Designing a nanobody against an archaeal DUF1508 protein

The target is a DUF1508 domain-containing protein from Archaea.

Target sequence: MANYKLYRDGEITFTLQAPDNATIAIVSVKSTNSHYQAYLSDLRNHAFKKPVLIYHGQDKKLAITAAQGVARYFARSLDSNFEDKTEIEP

Starting nanobody, numbered sequentially along the chain: QVQLVESGGGLVQPGGSLRLSCAASRSSFGFFLMGWYRQAPGKERESVASHTSSGRINYADSVKGRFTISRDNAKNTVYLQMNSLKPEDTAVYYCTTVERGTLLASWGQGTQVTVSS

A model of the two together, with the target as the first chain:
């Protein structure tokens, strides 16, 4: 039985895969001028949900930390035993 | 609004091949994810293949070794090469994209693939 898997896809992006290898959520950081925003996109269900702003500020490290934290929280809410691969290079 | 134009579906005999294409309209940010899912009548939608701009490629176990996803970023196009087709591959195949930065997701209208004698 395969678990949900959370990956880090580059410096600023976190992807959550369901056991069937479907990508069901993405959390990523966007830079605009001197500000950073982190968004969560929930790709479950047929109708796409609008991405949710989860961080806005001037500190890139905090934006990435917030993105990772939200991604982990989202993954845990679906599977308390999810595989956290964000510490392992793809 | 990203527009997706899918093509390449059709009727094919078991063991045959098809190549699906999905051309996406321009995006200022480019696409993080381009991929395919499918849905057969009376079945749940399932992911078939996906390809991220970071290079991660994923396949459903049922298609590994038979299907190949590829991207042409210059044309904003994703392809699905489907070989050794089986009747259980019969479904409507949908293209999906996720824009970089904004993470806006889009889905195509679907293209029918039918594998039958």

All structures and binding effects here are computational predictions, with no experimental measurements behind them.

The first design combines L33R in CDR1 with R56K in CDR2, and it ranks far lower than the starting nanobody. Originally, L33 rests against target T23, while R56 lies on target Y7 and forms a salt bridge with D9. Lysine keeps the charge but lacks arginine's flat, hydrogen-bonding tip. The variant has no reliable pose, so the cause is uncertain, and the starting design remains the incumbent.

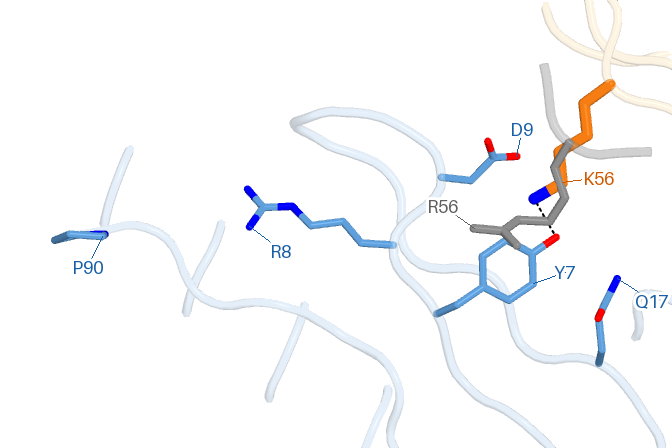
R56K near target Y7, D9 and Q17, with the old side chain gray, the new one orange and target residues blue. Throughout, dashed lines are the polar contacts of just the one model drawn; the text follows the consensus of the predictions, so the two can differ.

Pairing R56Y with G101Y in CDR3 underperforms badly in silico. Tyrosine cannot reproduce the salt bridge to target D9, and a ring at 101 adds bulk where glycine only grazed target K30 and Y39. Either could matter, as no dependable complex emerges.

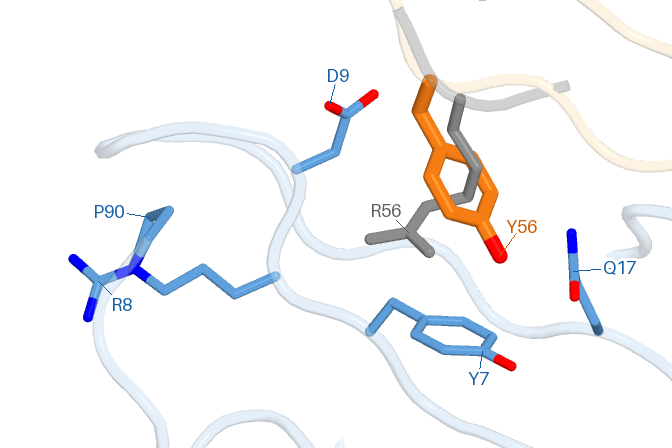
R56Y beside target Y7, D9 and Q17.

With N58L and A105M, predicted affinity falls. Leucine still touches target Q17 but gives up asparagine's hydrogen bond to it. Residue 105 moves its contact from target F48 to L43, and binder L103 loses target I26. The added hydrophobic surface apparently fails to repay these losses.

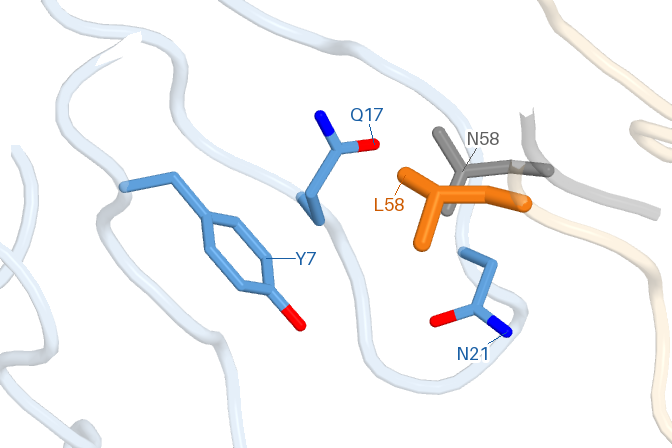
N58L with target Y7, Q17 and N21.

G101F together with A105F makes the modelled interaction weaker. Both rings find partners, F101 on target K30 and F105 on target L43 and H46. However, F105 lacks alanine's contact with target F48, and binder F32 leaves target T15.

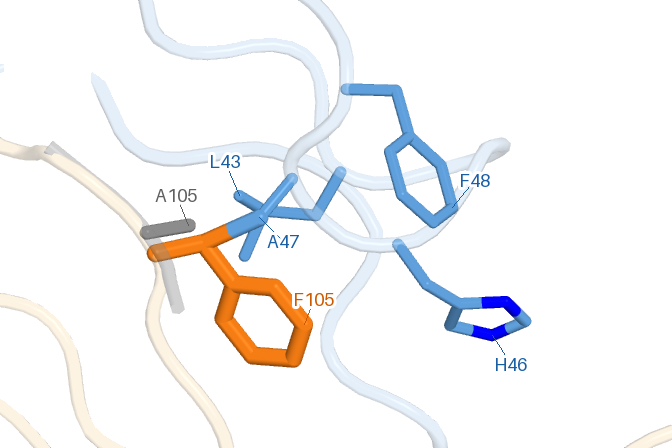
A105F among target L43, H46 and F48.

Next come L103F and A105E, which outperform the incumbent by a wide margin in silico. F103 keeps leucine's backbone hydrogen bond to target S41 and its packing on S28, Y39, S41 and P51, while trading I26 for K30. E105 lies against target L43 and H46 and hydrogen bonds to the histidine, which the methionine and phenylalanine side chains did not do.

Elsewhere, binder T52 gains packing and a hydrogen bond with target D9, R56 stops packing on D9 but keeps the salt bridge, and F32 shifts from target D9 and T15 to S28. A broad ring and a polar partner for H46 plausibly both help, though their shares cannot be separated. This design becomes the incumbent.

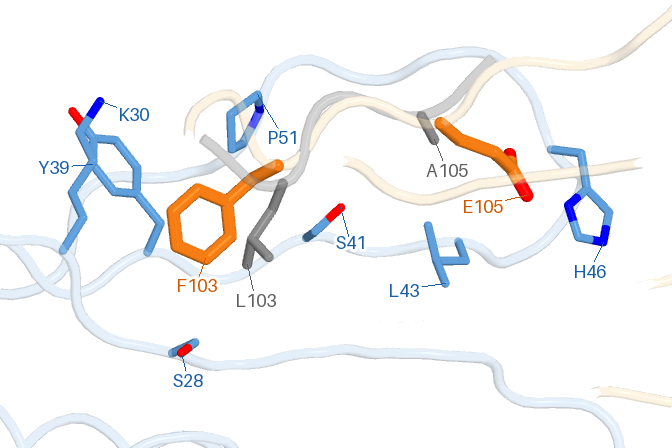
L103F and A105E with target S28, K30, Y39, S41, L43, H46 and P51.

The L33Y and S50K design ranks lower. Y33 extends from target T23 to I26, and K50 hydrogen bonds to the backbone of target N21, where serine merely brushed T23. Meanwhile, binder T52 and R56 lose hydrogen bonds to target D9 and T15 respectively, and F103 loses target K30. The larger residues may be nudging established contacts out of place.

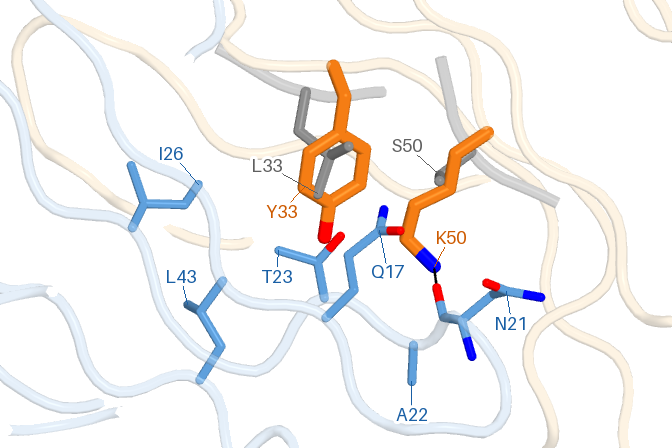
L33Y and S50K near target N21, A22, T23 and I26.

Introducing T52L and the reversion F103L is predicted to be damaging. L52 touches target D9 and T15 but has no hydroxyl to bond with the aspartate. L103 no longer reaches target K30 or P51, and the backbone hydrogen bond between binder G101 and target K30 disappears.

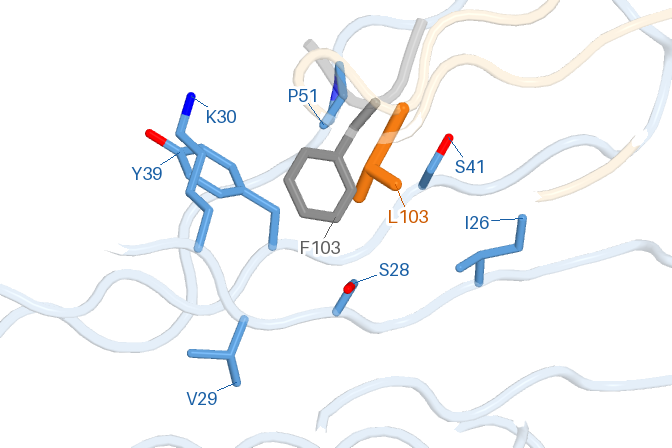
F103L with target S28, K30, Y39, S41 and P51.

Predicted affinity falls sharply with S54K and F103V. Binder S54 hydrogen bonds to target D9, and lysine, despite its complementary charge, may be too long for that spot. Valine is probably too short to cover the surface under F103. Both ideas are tentative because the binding mode is unresolved.

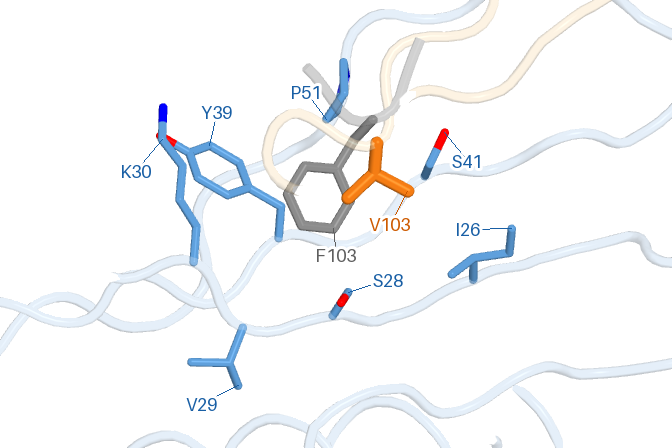
F103V with target S28, K30, Y39, S41 and P51.

S50T and F103Y leave the design far below the incumbent in the predicted ranking. They add only a methyl near target T23 and a hydroxyl on the ring that spans target S28, Y39 and P51. The complex cannot be placed reliably, and the earlier contacts do not explain so large a drop.

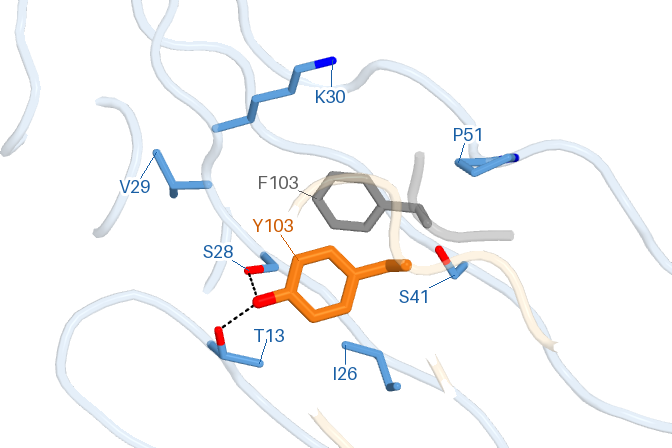
F103Y near target S28, K30, S41 and P51.

The modelled interaction gets much weaker with L33T and R100L. Threonine offers less hydrophobic surface to target T23, while leucine removes a charge that only skimmed target T13. Without a trustworthy pose, neither can be singled out.

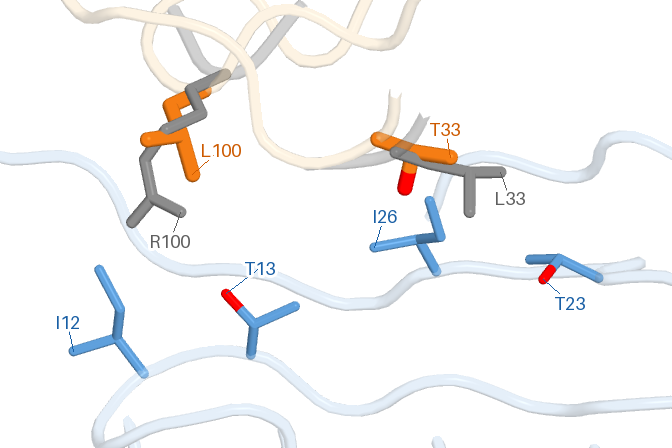
L33T and R100L with target I12, T13, T23 and I26.

A design carrying F103N and L104W underperforms heavily in silico. A small polar amide replaces the well-packed ring, and a bulky indole replaces the leucine on target P51. Lost packing or crowding could be responsible, but the geometry is too uncertain to tell.

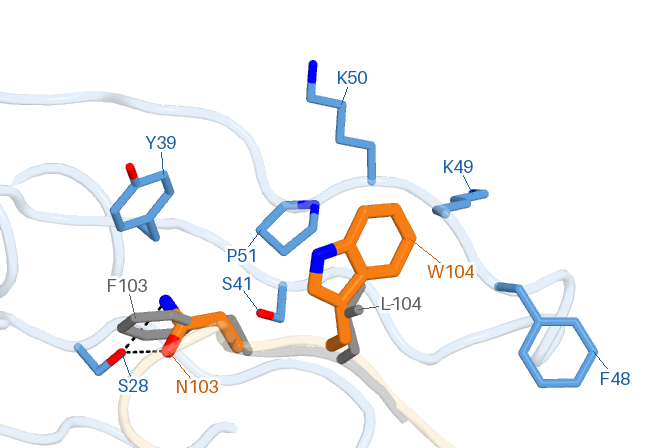
F103N and L104W near target Y39, S41, F48 and P51.

F32V plus V98A is predicted to be severely damaging. In the incumbent, F32 covers target T13, I26 and S28, and V98 meets target I26 and L43. Shrinking both probably strips the packing around I26, although no credible pose is available to confirm it.

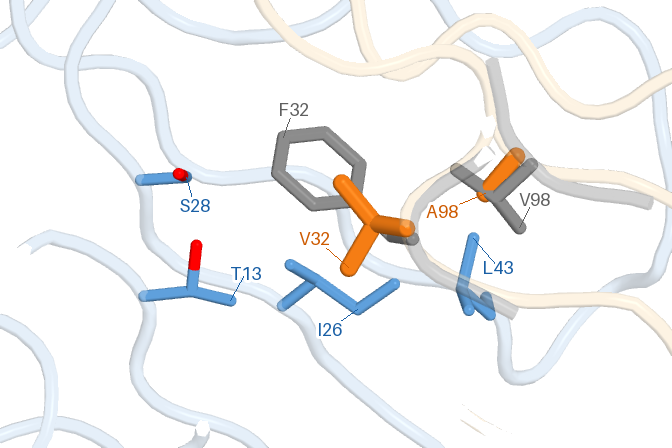
F32V and V98A with target T13, I26, S28 and L43.

Y59R with F103I ranks much lower. Binder Y59 bonds to target N21 through its backbone, which arginine could in principle do too. That casts suspicion on isoleucine, a branched substitute for a flat ring, but the variant does not dock convincingly and the mutations are not tested apart.

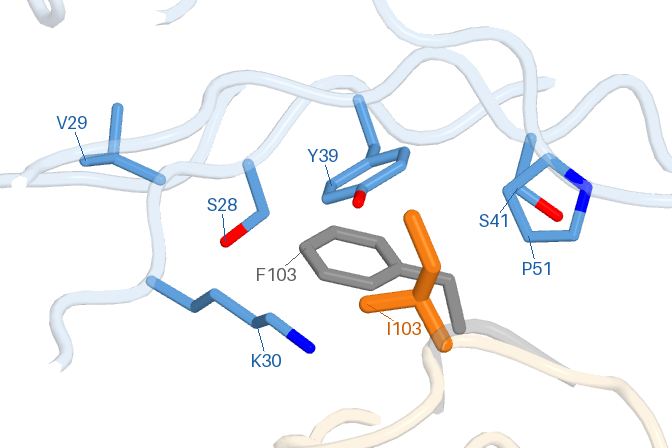
F103I with target S28, K30, Y39, S41 and P51.

When S54K is combined with R56I, predicted affinity drops steeply and the pose is unreliable. In the incumbent, both positions engage target D9, and R56 also packs on target Y7 and hydrogen bonds to T15 and Q17. Isoleucine's side chain can make none of those polar links, and a nearby lysine evidently does not compensate.

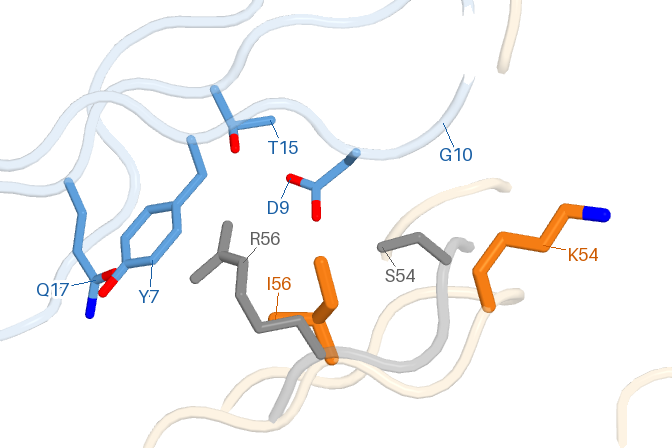
R56I and S54K laid onto the earlier design's pose, with target Y7, D9, T15 and Q17.

R56N and E105D produce a far weaker modelled interaction, with no settled binding mode. Both residues stay polar but get shorter. Asparagine gives up the salt bridge to target D9, and aspartate may fall short of target H46.

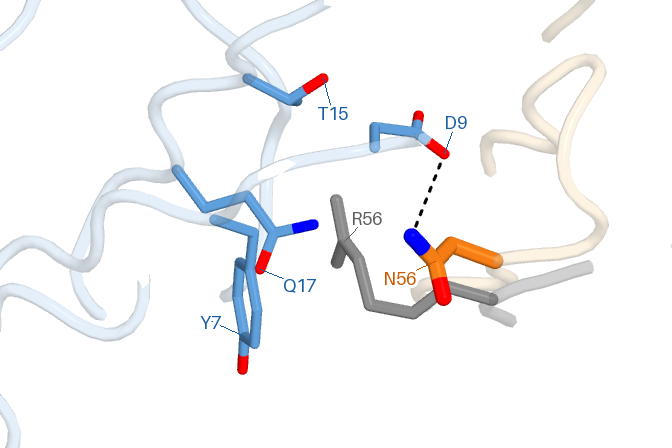
R56N with target Y7, D9, T15 and Q17.

The G101Y and F103L design underperforms in silico. Y101 packs on target K30 in place of glycine's backbone hydrogen bond, and L103 again misses target K30 and P51. Binder F32 slides from target S28 to D9, R45 leaves target H46, and T52 loses its hydrogen bond to D9. The disturbance thus extends well beyond CDR3.

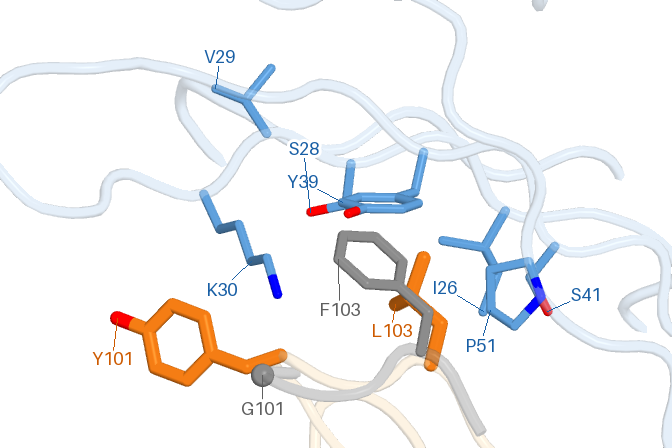
F103L and G101Y near target S28, K30, Y39, S41 and P51.

Y59K and G101Q are predicted to be advantageous, and this pair is carried forward. K59 retains the backbone hydrogen bond to target N21, and Q101 retains the one to target K30. A flexible glutamine may suit 101 better than a ring does, but these unchanged contacts explain neither the gain nor which mutation supplies it.

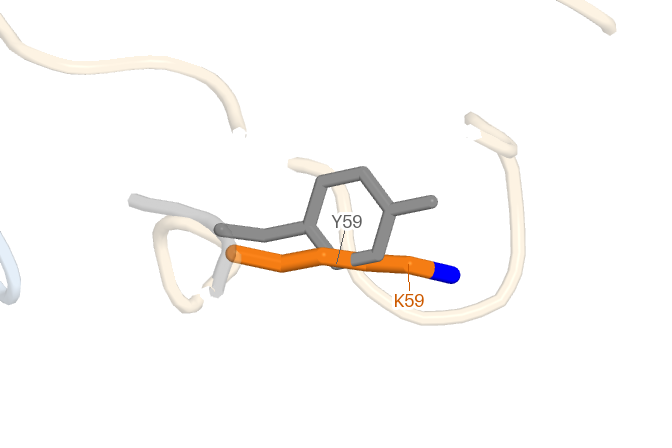
Y59K, with no target residue close enough to be drawn.

Combining R100V and F103V ranks far lower than the new incumbent and yields no reliable complex. R100 only brushes target I12 and T13, whereas F103 is extensively packed. Losing the ring is the likelier cause, though R100 was also replaced in an earlier design that fared very poorly.

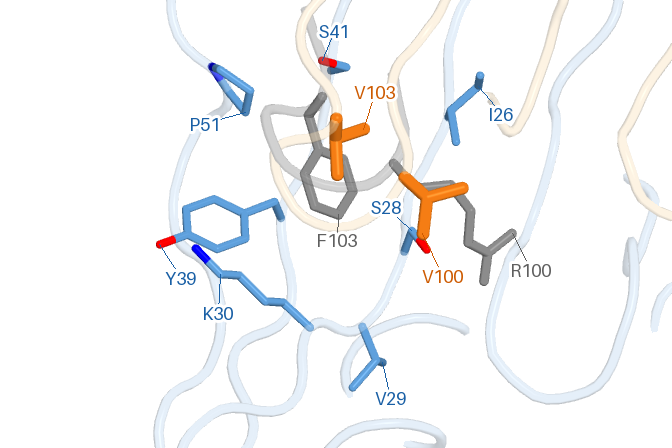
F103V and R100V near target S28, K30, Y39, S41 and P51.

The best design overall carries Y59K, G101Q, L103F and A105E. It ranks far higher than the start, and its interface is predicted with confidence.

Final sequence: QVQLVESGGGLVQPGGSLRLSCAASRSSFGFFLMGWYRQAPGKERESVASHTSSGRINKADSVKGRFTISRDNAKNTVYLQMNSLKPEDTAVYYCTTVERQTFLESWGQGTQVTVSS

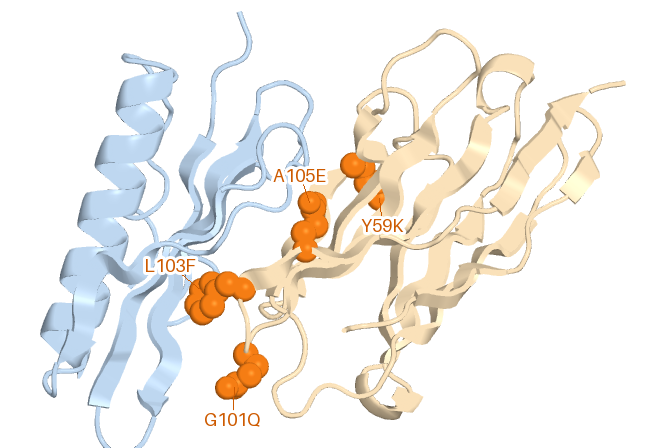
The final complex, with the target pale blue, the binder pale orange and side chains that differ from the start as orange spheres.

The predictions favor a CDR3 with phenylalanine at 103, spread over target S28, K30, Y39, S41 and P51, and glutamate at 105 to hydrogen bond with target H46. They also favor keeping the hydrophobic F32, L33, V98 and L104 against target I26, T23, L43 and P51 respectively, with framework Y37, R45 and W107 around target H46. In CDR2, the preferred pattern is polar: small hydroxyl residues at 52 and 54 and arginine at 56 for target D9, and asparagine at 58 for target Q17. Binder positions 59 and 101 bond through their backbones and accommodate lysine and glutamine.

Every mutation was tested in a pair, so the cautions are provisional. The predictions argue against replacing R56 or F103, even with close relatives, putting rings at 101, shrinking the residues over target I26, or exchanging hydrogen bonds for hydrophobic bulk.